Q: The target is the gamma-glutamylcyclotransferase AIG2-like domain-containing protein from a Deltaproteobacteria bacterium.

Target sequence: MAERHPQDGDWIAFYGSLMRGQDGLGGLGIGDRLRFAGPCVLTGELYGRGHYPGLRHGDGRVAGELFALLDARVIETLDEFEGFDRNRPRDSLYLREYLPLALPENTSAWVYVYNYVPDAADRIPSGDWRAHLEARGTATK

Starting minibinder: VIRFSDLSRREARRILKAGRAYRDGMSLEEVLRRYREESGDPDAEDQLRSLLENDPDVRRIFAA

Modelled complex:
Amino acid sequence: MAERHPQDGDWIAFYGSLMRGQDGLGGLGIGDRLRFAGPCVLTGELYGRGHYPGLRHGDGRVAGELFALLDARVIETLDEFEGFDRNRPRDSLYLREYLPLALPENTSAWVYVYNYVPDAADRIPSGDWRAHLEARGTATK
Amino acid sequence: VIRFSDLSRREARRILKAGRAYRDGMSLEEVLRRYREESGDPDAEDQLRSLLENDPDVRRIFAA
């Protein structure tokens, strides 16, 4: 039973609040420790309500952004933001998993997978958080 | 109206922390007091009690 740990140079994929132009990444102050590498596509089903989305395993496609971890210690800040506790995965809001991407081919990345069962009505069928926000506007009032 | 999935990320993390403390042996009364203190909202205890009664995710978070 081998467990992979984040290392300098590993890929990480974001599909929600940590994408460029979203409100999560700027608030964490970690932009100089990540390098944007381009768009990516994850395999899974996207759900969301309010301010942030969650990816669940499944056969759908989810639009994301691929980053290199220039300094893998940034994962500690990301885990805190996402609510991942590696010593207590059942107490985590998201689980951090190392997963193959649908695109680019032959590429794997770290991904934060939502740890709870979302309401089916909150499914985002497009799999595209940025487009979802644009279609609904950013205010729900 | 308020469900676990409606909460902000920060609120959700507070509930996860509260559930972990409870499962690790802290009394519910102490958990609620700490949750109110961390939230700064005088209604926070009643809100968490309501989630515990009505929200399946929060019940699972507090379950052993």
């Amino acid at each position: 039973m081998a467990e992979r740990h984040p290392q300098d140079g590993d890929w990480i994929a974001f599909y929600g609040s940590l994408m460029r132009g979203q409100d999560g990444l700027g608030g964490l102050g970690i932009g100089d420790r990540l390098r944007f590498a381009g768009p990516c596509v994850l395999t899974g089903e996207l759900y969301g309500r309010g301010h942030y989305p969650g990816l669940r395993h499944g056969d759908g496609r989810v639009a994301g952004e691929l980053f290199a971890l220039l300094d893998a210690r940034v994962i500690e800040t990301l885990d805190e933001f996402e609510g991942f506790d590696r010593n207590r995965p059942r107490d985590s809001l998201y689980l951090r998993e190392y997963l193959p991407l649908a695109l680019p081919e032959n590429t794997s990345a770290w991904v934060y997978v939502y740890n709870y069962v979302p309401d089916a009505a909150d499914r985002i069928p497009s799999g595209d958080w940025r487009a979802h926000l644009e279609a609904r506007g950013t205010a729900t009032k | 109206v308020i469900r676990f999935s409606d909460l902000s990320r920060r609120e959700a993390r507070r509930i996860l922390k509260a559930g972990r403390a409870y499962r690790d042996g802290m009394s519910l009364e102490e958990v609620l007091r700490r949750y109110r203190e961390e939230s700064g909202d005088p209604d926070a205890e009643d809100q968490l009690r309501s989630l515990l009664e009505n929200d399946p995710d929060v019940r699972r978070i507090f379950a052993a």

A: Nothing here is measured in a lab: structures are computed, and each effect is judged by a prediction model's score for the interface.

Q: The first step is R3K+L7I. Binder R3 forms a salt bridge with target D119 near the like-charged R49, and binder L7 grazes target Y52. What happens?

A: Predicted affinity holds about level, so the parent sequence stays. K3 keeps the bridge and I7 still grazes Y52, though binder D24 loses its bridge to target R88. Both edits preserve side-chain character, which probably explains the tolerance.

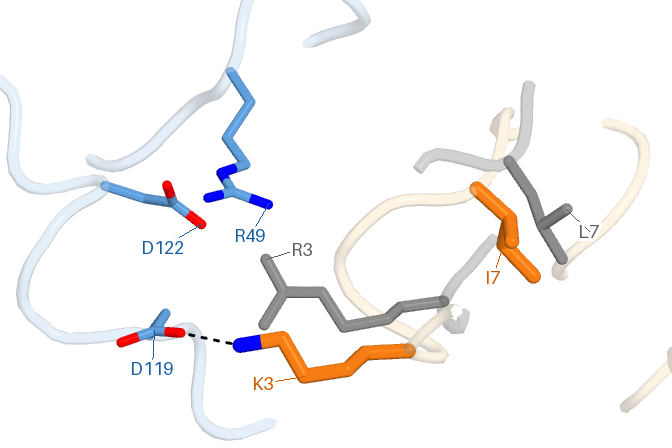
R3K+L7I near target R49, D119 and D122, with old side chains gray, new ones orange and target residues blue. Only one of the repeated predictions is pictured each time, with dashes for its possible hydrogen bonds; the text goes by what most predictions agree on, which may be fewer bonds.

Q: What about L7R+R60E? L7 brushes target Y52, and R60, in the binder's fourth helix, brushes target N115 and Y116.

A: This is expected to be a weaker binder. The model cannot place it reliably, and such faint original contacts don't explain why.

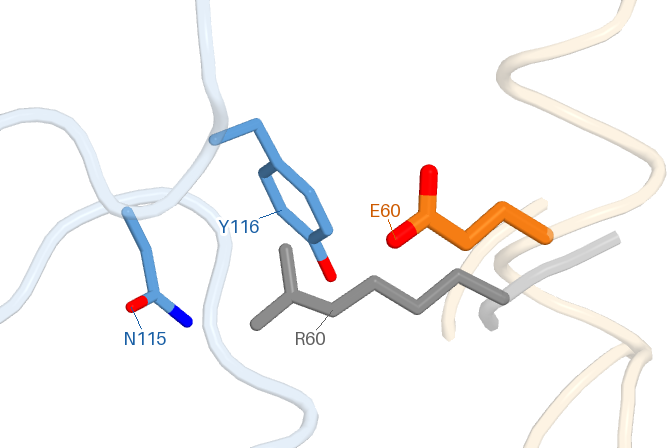
R60E beside target N115 and Y116.

Q: R13S+R23I alters the first helix. R13 hydrogen-bonds to the target's F81 backbone and rests on G83; R23 bridges to target D91, near R88.

A: Predicted affinity falls, with no dependable pose. Serine may be too short to reach that backbone and isoleucine cannot form a salt bridge, but their effects aren't separable.

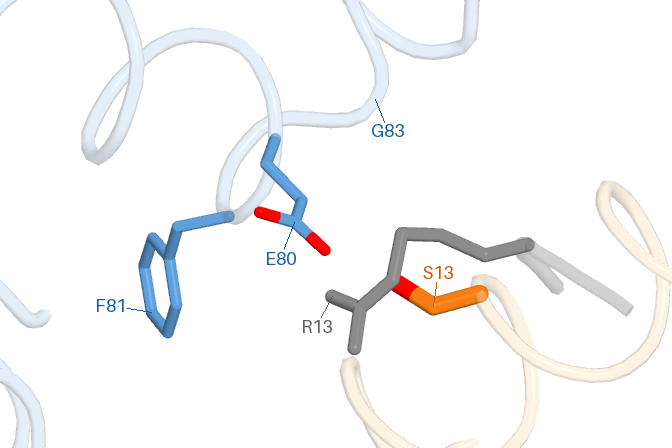
R13S with target E80, F81 and G83.

Q: How does D6Q+R20Y fare? Binder D6 pairs with target R49, while R20 pairs with target D85 and lies against R88.

A: It is inferior by the score, and its position on the target is uncertain. Two charged side chains become neutral, so lost salt bridges are a plausible cause.

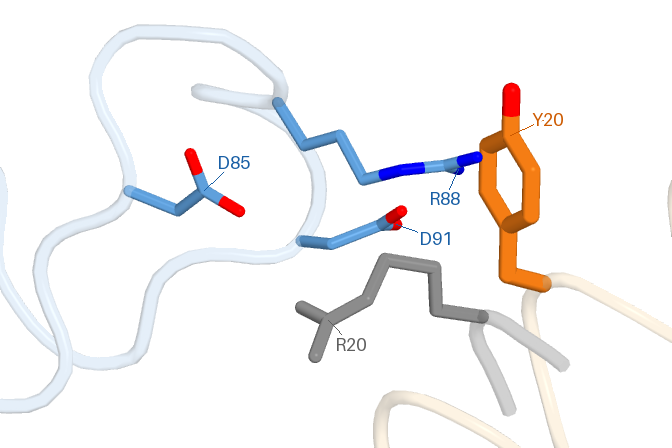
R20Y among target D85, R88 and D91.

Q: Take R3Q+R60M. R3 has its bridge to target D119, and R60 its light touch on target N115 and Y116.

A: Predicted affinity drops, and no trustworthy complex emerges. Glutamine lacks the charge that lysine preserved at position 3, which may matter, though R60M could also contribute.

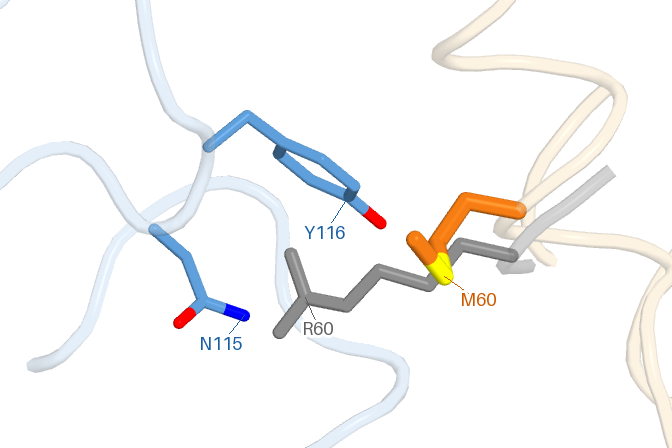
R60M next to target N115 and Y116.

Q: And R13N+D24Q? R13 meets the target's F81 backbone and G83, and D24 bridges to target R88.

A: The score is essentially unchanged, and the parent sequence stands. N13 only skims target E80 through G83 and L93, while Q24 has no lasting contact. Apparently neither the hydrogen bond nor the bridge is essential.

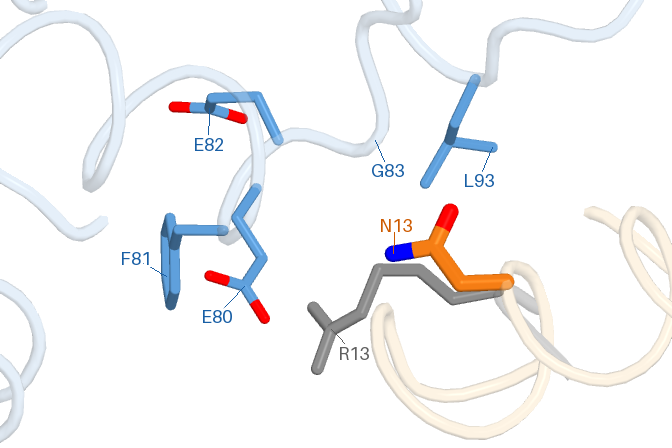
R13N facing target E80, F81, E82, G83 and L93.

Q: In L7M+A12L, the old L7 skims target Y52, and A12, in the first helix, sits against target L93. What results?

A: A weaker binder is expected, with no reliable placement. Alanine may fit a space against L93 that is too tight for leucine, although L7M clouds the inference.

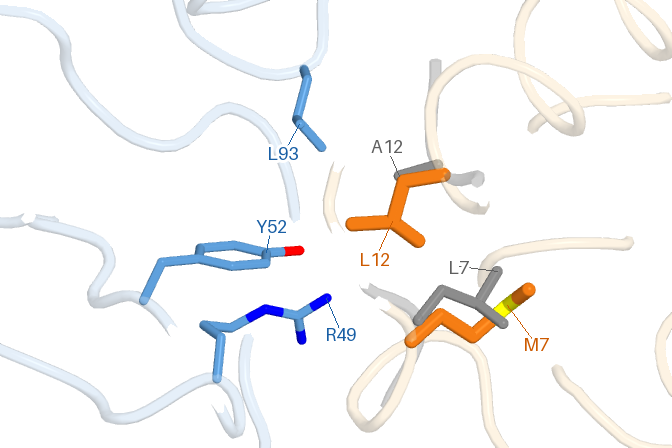
L7M+A12L near target R49, Y52 and L93.

Q: Consider R13K+R23L. R13 contacts the target's F81 backbone and G83, and R23 pairs with target D91.

A: Predicted affinity is much the same, so neither edit is kept. K13 bonds to the target's E80 backbone and still rests on G83. L23 makes no consistent contact, and binder R20 loses its bridge to target D85, suggesting both bridges are dispensable.

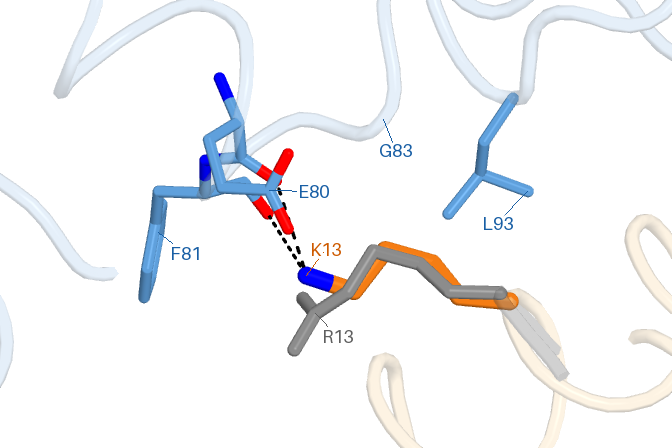
R13K with target E80, F81, G83 and L93.

Q: What does S8L+A12I do? S8, in the binder's opening loop, just reaches target Y52, and A12 lies on target L93.

A: By the score it is inferior, and the pose is unresolved. A second enlargement at position 12 fits the idea of crowding, but leucine at 8 could be responsible too.

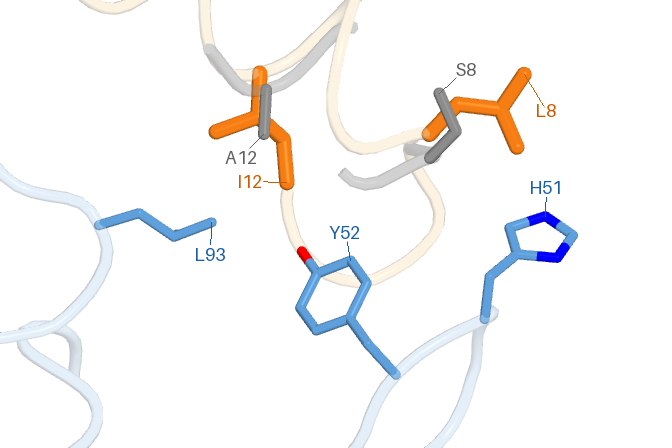
S8L+A12I beside target H51, Y52 and L93.

Q: R3S+S8Q changes R3, the partner of target D119, and S8, at the edge of target Y52. How does that go?

A: Predicted affinity declines, and the model settles on no convincing arrangement. Serine at 3 has neither the reach nor the charge for D119, a possible cause alongside the longer side chain at 8.

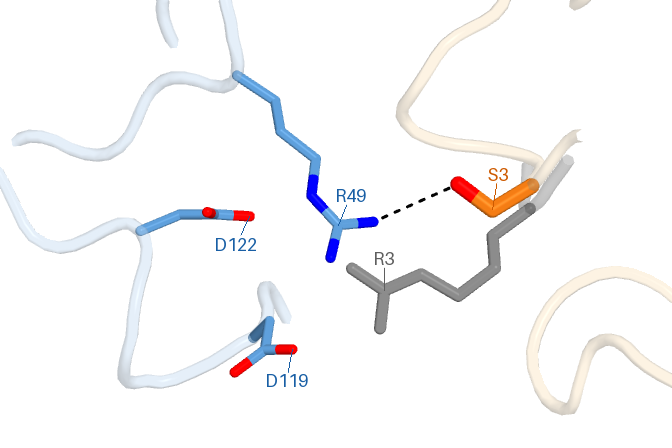
R3S near target R49, D119 and D122.

Q: What of F4W+S5G? In the opening loop, F4 nestles against target L93 and Y116, and S5 brushes target R49.

A: This is expected to be a stronger binder and becomes the parent sequence. W4 keeps both packing contacts and adds a hydrogen bond to target Y114, while G5 brushes R49 and G50. Tryptophan's ring NH offers a donor that phenylalanine lacks, a likely benefit, though glycine may also help the loop settle.

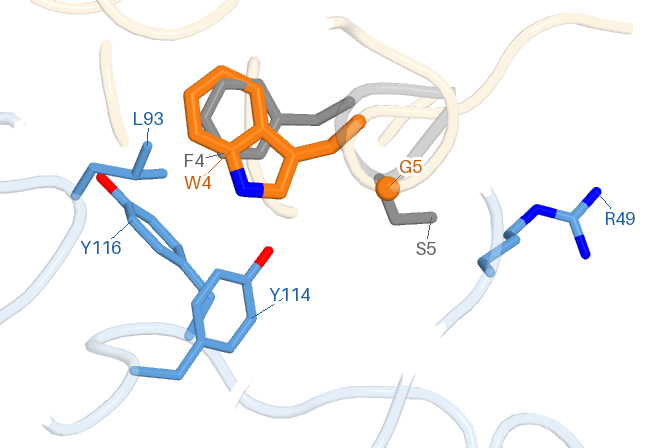
F4W+S5G with target R49, L93, Y114 and Y116.

Q: Then comes A12M+R60D. A12 rests on target L93, and in this parent sequence R60 has a backbone hydrogen bond with target R90.

A: Predicted affinity falls sharply, leaving no credible pose. Crowding at 12 again fits, as does losing arginine at 60; neither is isolated.

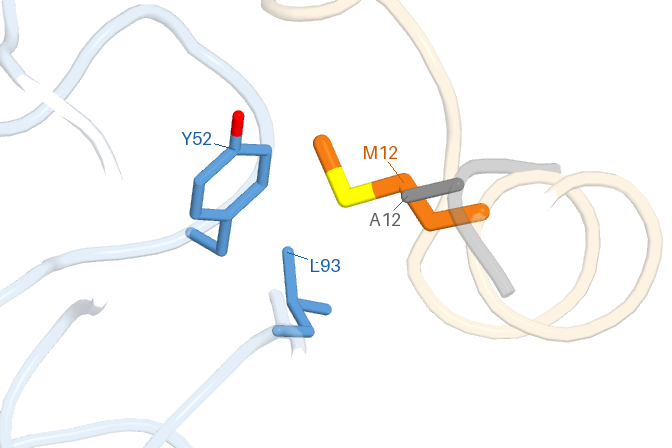
A12M by target Y52 and L93.

Q: How about S8T+R13K? S8 grazes target H51 and Y52, and R13 now has a salt bridge and a backbone hydrogen bond with target E80.

A: It is far superior by the score, and both edits carry forward. T8 packs against H51, plausibly through its added methyl group. K13 gives up the bridge but bonds to the target's E80 and F81 backbones and lies on G83. R13K brought no gain alongside R23L, which hints at threonine's importance, but the surrounding sequence differs.

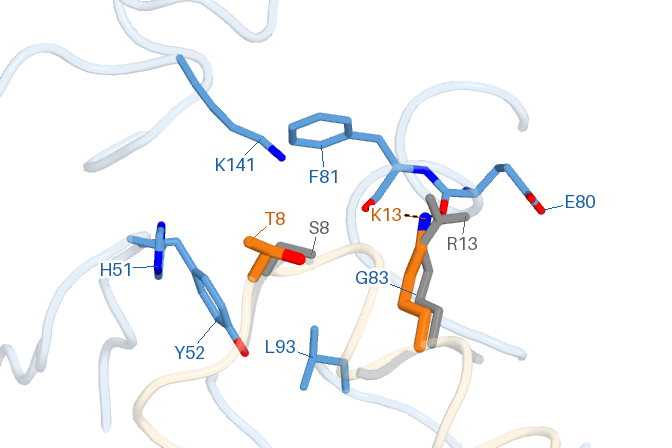
S8T+R13K among target H51, Y52, E80, F81, G83, L93 and K141.

Q: With T8I+A63L, the old T8 leans on target H51, and A63, near the binder's end, has a backbone hydrogen bond with target R90. What follows?

A: A much weaker binder is expected. I8 still meets H51, but L63 has no stable contact. Binder R20 leaves target D91, while R3 gains a bridge to target D122. Position 8 may need something small and polar, or the lost R90 bond may matter.

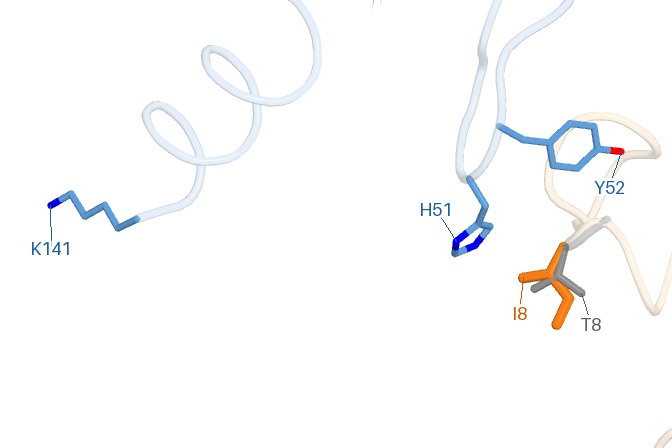
T8I near target H51, Y52 and K141.

Q: What happens with E11Q+D57T? E11, in the first helix, has no regular target contact, and D57, in the fourth, lies against target Y116.

A: Predicted affinity rises, making this the parent sequence. Q11 remains out of contact and T57 still lies against Y116, so the contacts don't explain the gain. Threonine may suit an aromatic neighbor better than aspartate does, or shedding two negative charges may help.

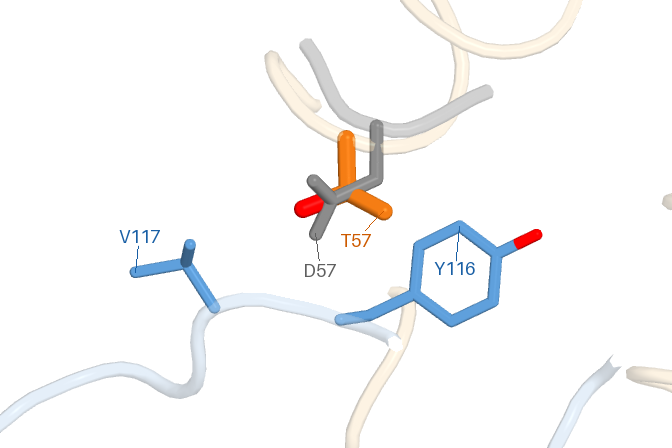
D57T beside target Y116 and V117.

Q: And R3W+D6G? Both old residues rest on target R49; R3 bridges to target D119, and D6 to R49 itself.

A: The variant is far inferior by the score. Neither W3 nor G6 holds a target contact, and a bridge from binder D24 to target R88 doesn't compensate. The loop has probably lost its charged anchors.

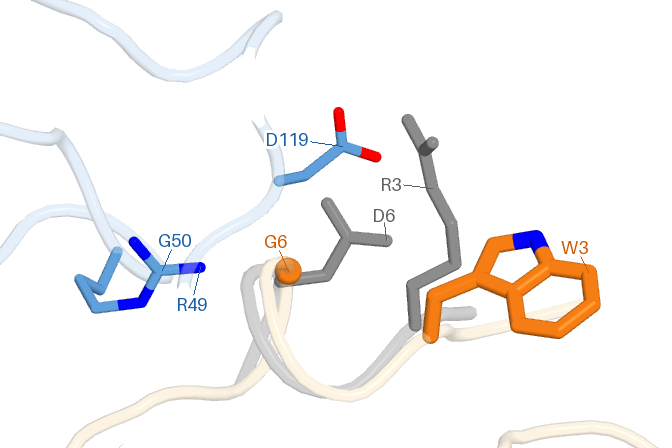
R3W+D6G with target R49, G50 and D119.

Q: Which design is best overall?

A: The one carrying F4W+S5G+S8T+E11Q+R13K+D57T. It has a confidently modelled interface and is expected to bind far more strongly than the start.

Final sequence: VIRWGDLTRRQAKRILKAGRAYRDGMSLEEVLRRYREESGDPDAEDQLRSLLENDPTVRRIFAA

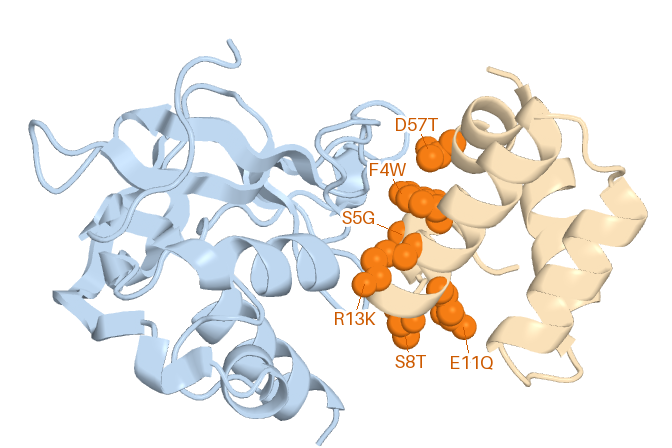
The final complex, with the target pale blue, the binder pale orange and side chains that differ from the start as orange spheres.

Q: What does this target want from a binder?

A: The predictions favor covering target L93 and Y116 with binder W4 and L16, with small A12 against L93 and T57 and I61 against Y116. Tryptophan also bonds to target Y114. Around that patch they favor a positive residue at 3 for target D119, aspartate at 6 for target R49, threonine at 8 against target H51, and lysine at 13 for the target's E80 and F81 backbones. Binder R9, never edited, engages target S17, Y52, F81 and E82, while R20 and R23 meet target D91.

The salt bridges from binder positions 20, 23 and 24 look expendable. The predictions disfavor removing the charges at 3 and 6, enlarging 12, putting bulky side chains at 8, and replacing R60, though each caution rests on paired edits.